# Designing a helical minibinder against prostate and testis expressed 1

Target, prostate and testis expressed 1 (Chiroptera; possibly one domain of it): MDRSLLRGLPVLFCCFRVLSGSFLDREYADSVQCTMCHIKFPGQKCTKGRGICFATTEEACTVGTIVKSDGTPWLTFMGCLKNCANVNNIKWSIYFVNFQCCRSHHFCNEQI
Starting binder, 78 residues: NELEEFEKEAPYYNEQEKLFLYIMIAVAEELKSPKLRRLLIEDSKEVMKEARRKNLSALEILRESNKVKDKYHELEAQ

Co-folded model of the target and the binder:
């Protein structure tokens, strides 16, 4: 009886290594696709850096806006940011900067 | 112009660095002096090198970039 249990341990260990390999593949495949645009002016298509980036587990999709002191939108940016954290109305000299982070789905940062 | 010159170097920067450098190029265009524009951009590149070496967060990069922007706005105001 105990011999069957001991034989199960090596098989379980082998399955664990296979799952670990698949887990590593799944972790890499868990990258989130993000809209990338380095510069976008209001009412225009992306001016520079249009594309797609892949956010790793340490990254998130971002969409950010920079507004002038009078509240006028100045530019929008989108991409992948490492250790992304939401930023609301950070004063940046004569500008205010906002950016938001998401990983909920592919292209979650695309502005509508 | 500064944007065209930067495009030649862009492949040597990662996507996050390019994001912030394009923002700083747009900031540099607010300056009247072409010399100060170029210097602002060069200092911004140094911020990105430091950020890579020290693994700075996006918020830390924004704060360091603000110091560069303030420096050159102050210089132009003189």
């Amino acid at each position: 009886m105990d011999r069957s249990l001991l034989r199960g341990l090596p098989v379980l260990f082998c399955c664990f290594r296979v799952l670990s390999g698949s887990f590593l593949d799944r972790e890499y495949a868990d990258s989130v696709q993000c809209t990338m645009c380095h510069i976008k002016f209001p009412g225009q298509k992306c001016t520079k850096g249009r594309g797609i980036c892949f956010a790793t587990t340490e990254e998130a999709c971002t969409v950010g806006t920079i507004v002038k002191s009078d509240g006028t939108p100045w530019l929008t940016f989108m991409g992948c940011l490492k250790n992304c954290a939401n930023v609301n109305n950070i004063k940046w000299s004569i500008y205010f900067v906002n950016f938001q982070c998401c990983r909920s789905h592919h292209f979650c940062n695309e502005q509508i | 112009n500064e944007l065209e010159e930067f495009e030649k170097e862009a492949p040597y920067y990662n996507e996050q660095e390019k994001l912030f450098l394009y923002i700083m190029i747009a900031v540099a265009e607010e300056l009247k002096s072409p010399k100060l524009r170029r210097l602002l951009i060069e200092d911004s590149k140094e911020v990105m090198k430091e950020a890579r070496r020290k693994n700075l967060s996006a918020l830390e990069i924004l704060r360091e970039s603000n110091k560069v922007k303030d420096k050159y706005h102050e210089l132009e105001a003189q």

What does this target offer a binder? The site is mostly strand, with loops at its edges. Its greasy and aromatic surface includes the target's W74, F77, L81, V87, I90, W92, Y95 and F99. Around these sit polar and charged residues: H38, K48, K68, K82, K91 and S93. The starting binder meets them mainly with two helices. Helix 2 lays L19, F20, I23, M24, A26 and V27 over the greasy part, while E15 and Q16 add hydrogen bonds. Helix 4 brings L62, N66, K69 and D70 to the stretch around W92 and S93. Helix 1 reaches K48 through L3 and E7.

Structures and changes in binding are all computed here; none is measured. Each step is judged against the baseline, the best design so far.

1. Take two substitutions together, E7Y in helix 1 and L59I in helix 4. In the binder, E7 forms a salt bridge with the target's K48, and L59 only grazes V87. Does the E7Y, L59I variant show enhanced affinity over the baseline? No, the prediction is diminished affinity, and the starting design stays the baseline. I59 now rests against V87 and I90, but Y7 has only a faint contact with G49. The likely cost is the lost charge pair, since tyrosine cannot replace glutamate's negative charge, though the paired test cannot prove it.

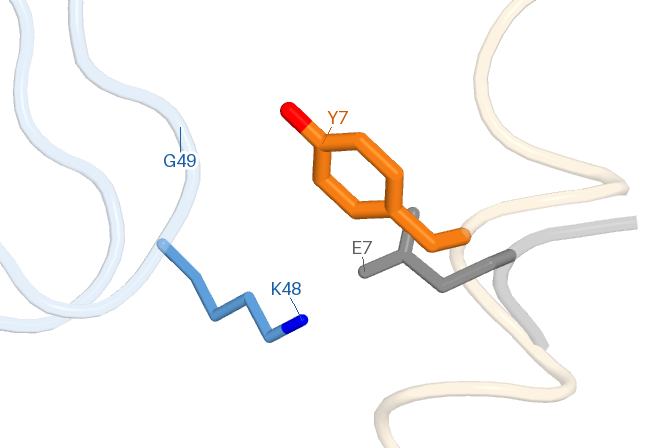
Close-up of E7Y with the target's K48 and G49; the old side chain is gray, the new one orange and the target's residues blue. Throughout, dashed lines are the polar contacts of just the one model drawn; only those that persist from model to model count as bonds in the text.

2. Now look at helix 2, where the binder's L19 sits against the target's H38, F77 and L81. Does the L19M variant lose affinity for the target? No, it is predicted to gain affinity, and L19M is carried into the baseline. M19 keeps all three neighbors. Nearby, E15 adds a backbone hydrogen bond to H38 and N66 meets S93, while L62 loses V97 and K69 loses W92. Perhaps methionine's flexible, unbranched side chain suits this greasy spot a little better, but the contacts alone do not settle it.

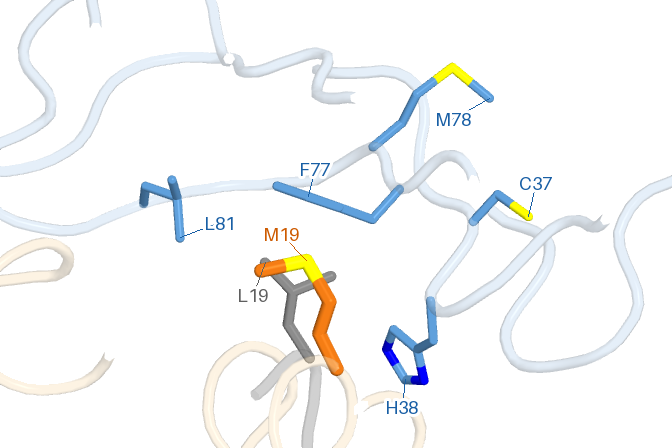
Close-up of L19M with the target's C37, H38, F77, M78 and L81.

3. What if a polar residue turns greasy while a greasy one turns charged? The binder's Q16 lies on L81 and its side chain hydrogen-bonds to the backbone of K82; L59 rests on V87. Is it correct to say that the Q16L, L59K variant outperforms the baseline in binding the target? Incorrect; it is predicted to underperform by a wide margin, and the baseline stands. L16 still covers L81 but has no hydrogen bond to K82, and K59 moves to I90. N55 also loses its hydrogen bond to K82. A likely reason is that leucine's side chain cannot hydrogen-bond as glutamine's does, but K59 may share the blame.

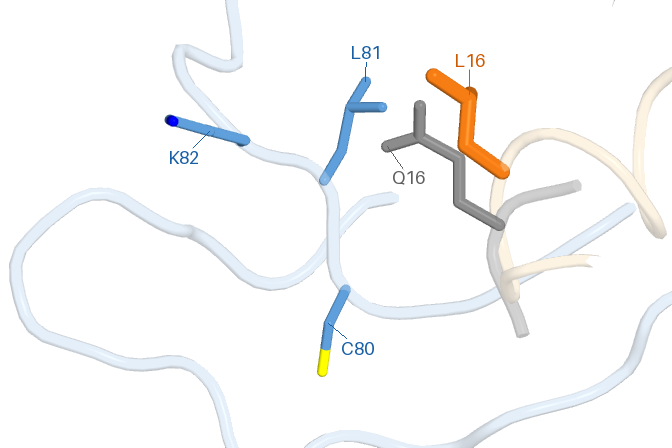
Close-up of Q16L with the target's C80, L81 and K82.

4. Position 59 can also be tested alone. In the baseline, the binder's L59 packs against V87. Does the L59F variant show enhanced affinity over the baseline? No, affinity is predicted to diminish, so L59 stays. F59 contacts I90 instead of V87, and E15 loses its backbone hydrogen bond to H38. The ring is probably too bulky to keep leucine's place, which is an inference from size.

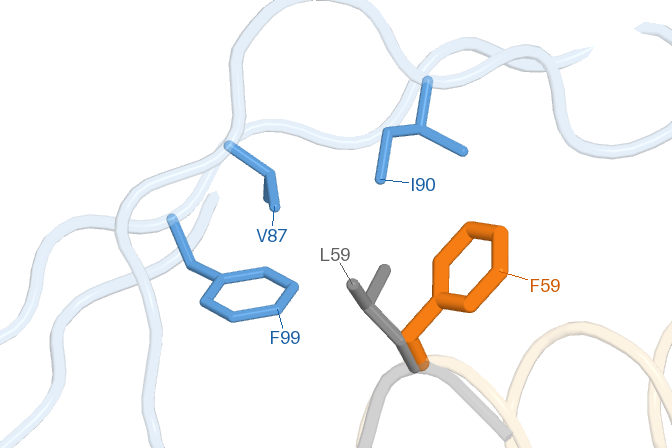
Close-up of L59F with the target's V87, I90 and F99.

5. Back on helix 2, the binder's K18 lies against H38 and F20 against L81. Does the K18N, F20E variant lose affinity for the target? Yes, a loss is predicted, and neither substitution is kept. N18 still meets H38, but E20 has only a slight contact with L81. The likelier culprit is F20E, which sets a negative charge where an aromatic ring had covered a greasy leucine; the pair leaves this unproven.

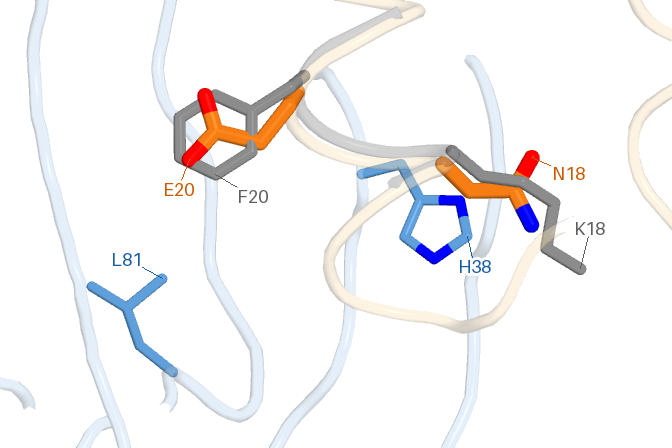
Close-up of K18N and F20E with the target's H38 and L81.

6. Can larger side chains find more to hold? The binder's E15 packs on M36 and hydrogen-bonds to H38 through both side chain and backbone, while small A26 sits on W74. Is it correct to say that the E15Y, A26M variant outperforms the baseline in binding the target? Incorrect; it is predicted to underperform, and the baseline is unchanged. Y15 touches M36 and C53 but has no hydrogen bond to H38. M26 reaches I39, F41, W74 and L75, yet M19 loses H38 and D70 loses its hydrogen bond to S93. Added contact evidently does not pay for what is lost, although the two effects cannot be separated.

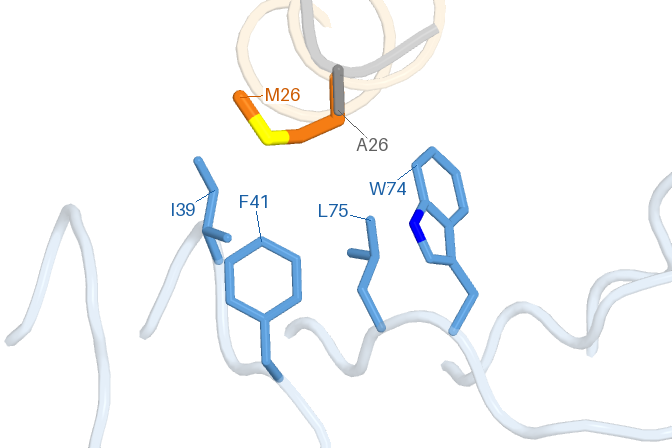
Close-up of A26M with the target's I39, F41, W74 and L75.

7. Consider an aromatic residue made charged, and a small one made slightly larger. The binder's Y22 packs on H38, I39 and K48; S65 just brushes W92. Does the Y22K, S65T variant show enhanced affinity over the baseline? Yes, enhanced affinity is predicted, and both substitutions join the baseline. K22 keeps H38 and I39 and hydrogen-bonds to H38. T65 packs on W92 and hydrogen-bonds to it. The gain comes even though E7 loses its salt bridge with K48 and E15 its backbone hydrogen bond to H38. The two new hydrogen bonds are a plausible reason, but nothing here says which substitution matters more.

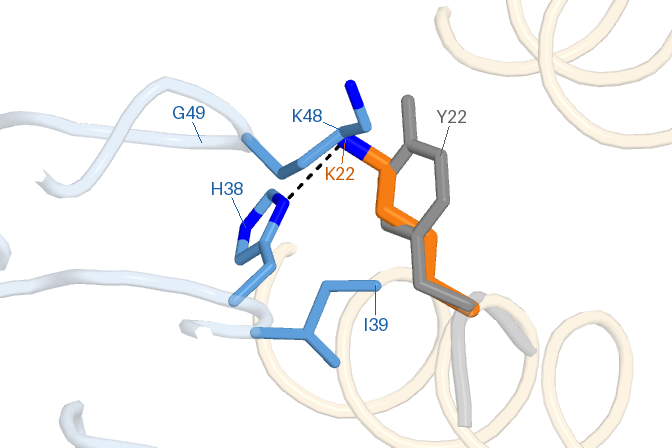
Close-up of Y22K with the target's H38, I39, K48 and G49.

8. How finely is the greasy core tuned? The binder's M24 packs on W92; L62 packs on W92 and F99, and its backbone hydrogen-bonds to W92. Does the M24L, L62M variant lose affinity for the target? Yes, affinity is predicted to fall, and the baseline keeps M24 and L62. L24 still covers W92. M62 keeps its backbone hydrogen bond and touches more, namely I90, W92, V97 and F99. These contacts do not explain the loss, and the pair does not show which substitution causes it.

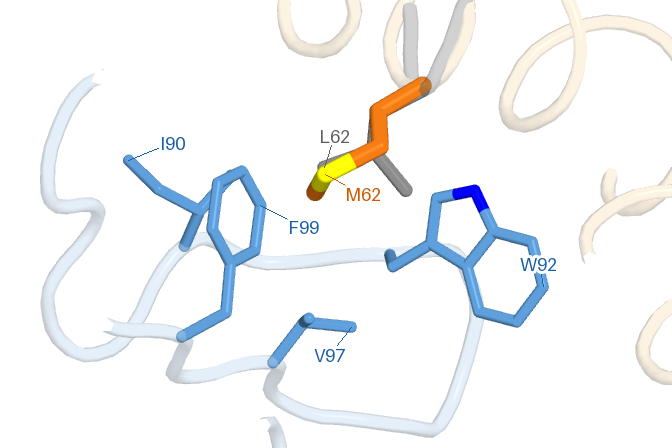
Close-up of L62M with the target's I90, W92, V97 and F99.

9. Next, one side chain is removed and another loses its hydroxyl. The binder's A26 rests on W74, and T65 packs on and hydrogen-bonds to W92. Is it correct to say that the A26G, T65I variant outperforms the baseline in binding the target? Incorrect; it is predicted to underperform badly, and both residues stay. The modelled complex is too uncertain for new contacts to be read. Glycine does loosen helices, and isoleucine cannot hydrogen-bond through its side chain, so either may contribute.

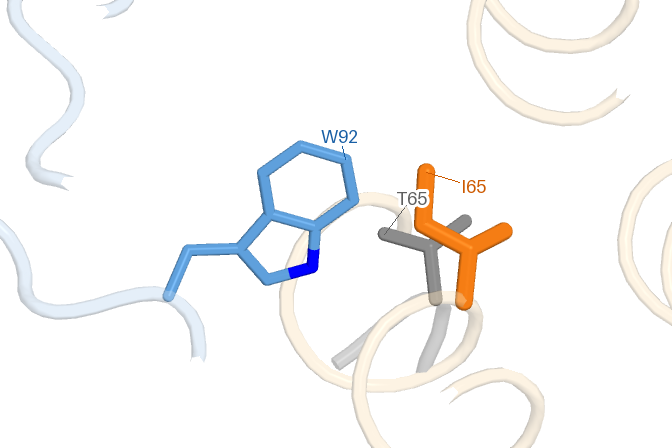
Close-up of T65I with the target's W92.

10. Suppose helix 2 becomes greasier at two places. The binder's K22 hydrogen-bonds to H38 and packs on H38 and I39; A26 sits on W74. Does the K22I, A26L variant show enhanced affinity over the baseline? No, strongly diminished affinity is predicted, and the baseline holds. I22 still packs on H38 and I39 but without the hydrogen bond. L26 gains I39 and L75 beside W74, and E7 regains its salt bridge with K48, yet M19 loses H38. The lost polar contact at 22 and the extra bulk at 26 are both suspects.

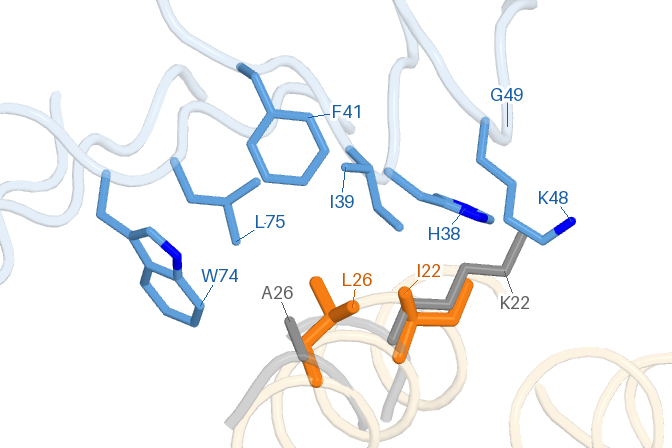
Close-up of K22I and A26L with the target's H38, I39, F41, K48, G49, W74 and L75.

11. Turn to helix 4, where the binder's K69 lies across W92, S93 and Y95. Does the K69I variant lose affinity for the target? No, it is predicted to gain affinity by a large margin, and I69 enters the baseline. I69 touches the same three residues. Elsewhere, E30 forms a salt bridge with K68, N66 packs on S93 and H73 on I94. Removing a positive charge from a site that already holds several lysines may well be what helps.

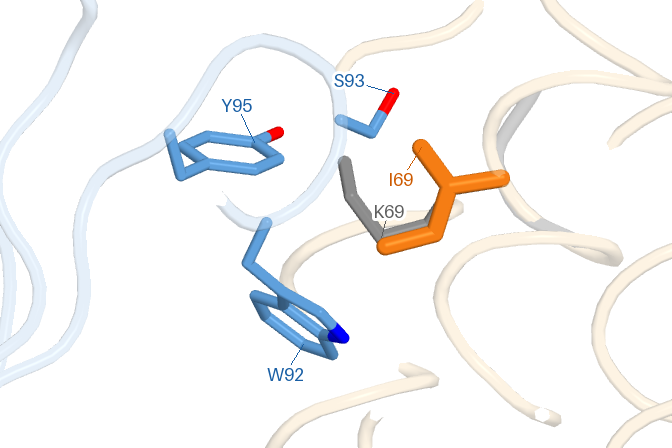
Close-up of K69I with the target's W92, S93 and Y95.

12. Is it greasiness that counts at 69, or just the absence of charge? The binder's I69 packs on W92, S93 and Y95. Is it correct to say that the I69Q variant outperforms the baseline in binding the target? Incorrect; performance is predicted to be on par, and I69 is retained. Q69 meets the same three residues, while E30 loses a hydrogen bond to Y95. Since glutamine is polar but uncharged, the result fits the idea that lysine's charge was the problem.

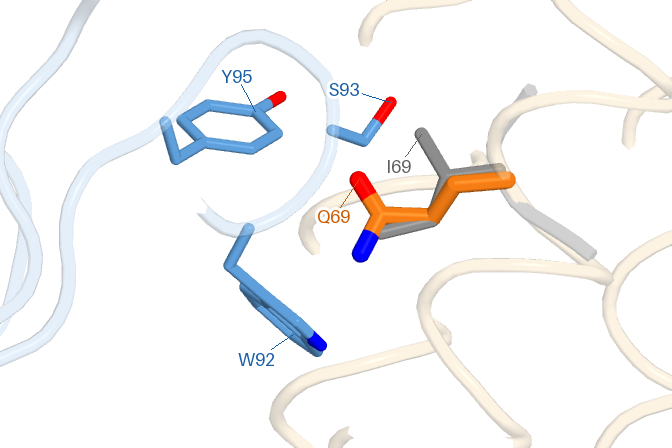
Close-up of I69Q with the target's W92, S93 and Y95.

13. Position 18 now gets a test of its own, with the binder's K18 packed on H38. Does the K18L variant show enhanced affinity over the baseline? No, comparable affinity is predicted, and K18 stays. L18 packs on H38 as well, so lysine's charge seems to matter little here.

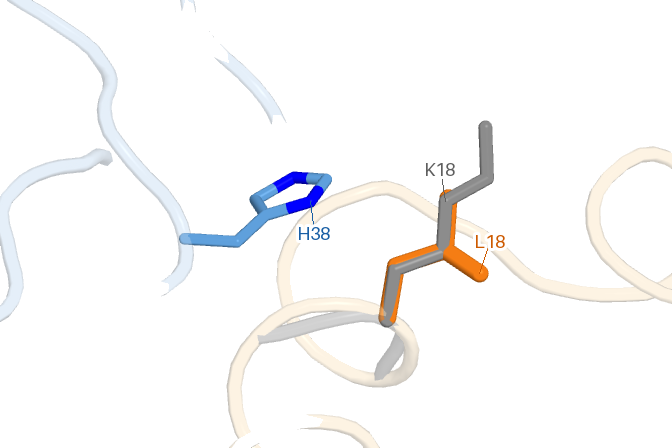
Close-up of K18L with the target's H38.

14. And position 26 alone, where the binder's A26 sits on W74? Does the A26P variant lose affinity for the target? Yes, a loss is predicted, and A26 remains. P26 touches F41 as well as W74, and D70 packs on S93. Contact is not lacking, so the likely trouble is that proline fits poorly within a helix.

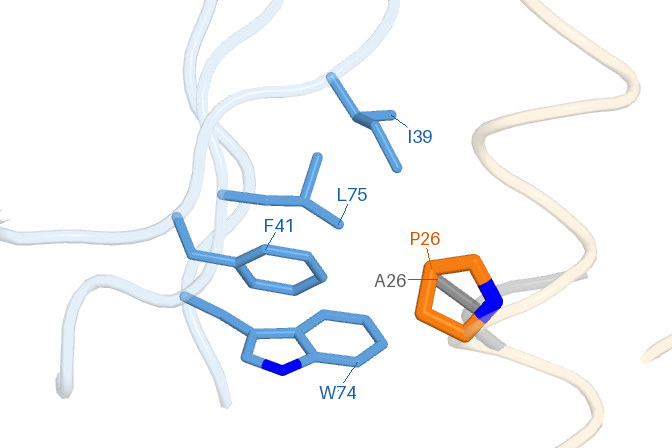
Close-up of A26P with the target's I39, F41, W74 and L75.

15. Near the end of helix 4, the binder's H73 packs on I94. Is it correct to say that the H73R variant outperforms the baseline in binding the target? Incorrect; it is predicted to be on par, and H73 is kept. R73 still meets I94, though I69 loses Y95. This edge contact seems tolerant of a larger, charged side chain.

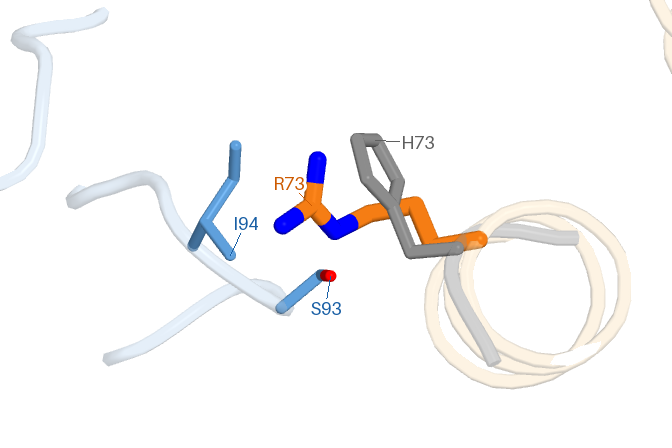
Close-up of H73R with the target's S93 and I94.

16. Finally, the binder's N66 packs on W92 and S93, and its side chain hydrogen-bonds to the backbone of S93. Does the N66Q variant show enhanced affinity over the baseline? No, comparable affinity is predicted, and N66 stays. Q66 keeps every one of these contacts, as its matching amide group would suggest.

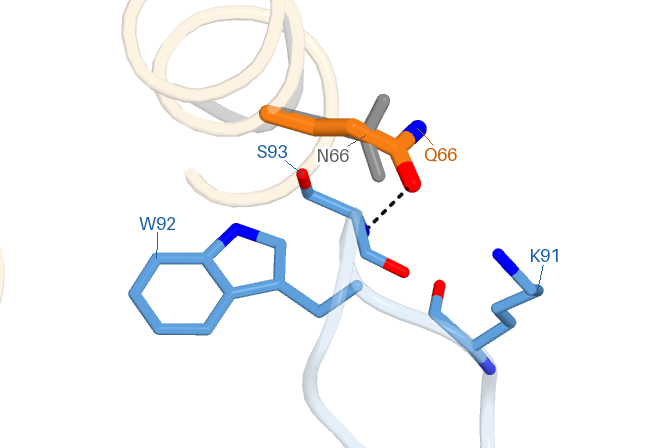
Close-up of N66Q with the target's K91, W92 and S93.

The best design is therefore the baseline from step 11, which carries L19M, Y22K, S65T and K69I and is predicted to bind far better than the start.

Best binder: NELEEFEKEAPYYNEQEKMFLKIMIAVAEELKSPKLRRLLIEDSKEVMKEARRKNLSALEILRETNKVIDKYHELEAQ

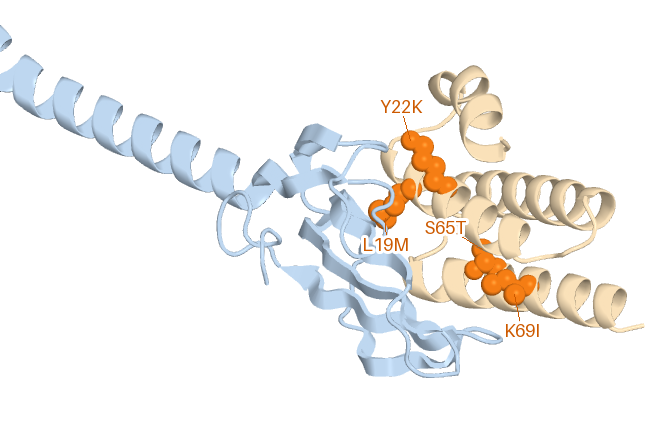
The whole final complex, with the target pale blue, the binder pale orange and the side chains that differ from the start shown as orange spheres.

So what does this target want from a binder? The predictions favor a greasy face on helix 2, with M19, F20, I23, M24 and V27 over the target's F77, L81, W74 and W92. Within it, position 26 should stay alanine: glycine, leucine, methionine and proline all accompany losses, though only proline is tested alone. Around that face, polar side chains at 15, 16 and 22 appear useful for reaching H38 and the backbone of K82, but each was tested only alongside another substitution.

On helix 4, the predictions favor leucine at 59, an amide at 66 and an uncharged side chain at 69, where isoleucine and glutamine do equally well. Leucine at 62 and threonine at 65 look sensible near W92, with less certainty because their tests were paired. Positions 18 and 73 leave more freedom. The salt bridge from E7 to K48 seems dispensable, since the best design lacks it.

What is best avoided? The predictions warn against lysine at 69, a bulky ring at 59 and, more tentatively, a negative charge at 20. They also warn against counting contacts: several variants touch more of the target and are still predicted to bind less well.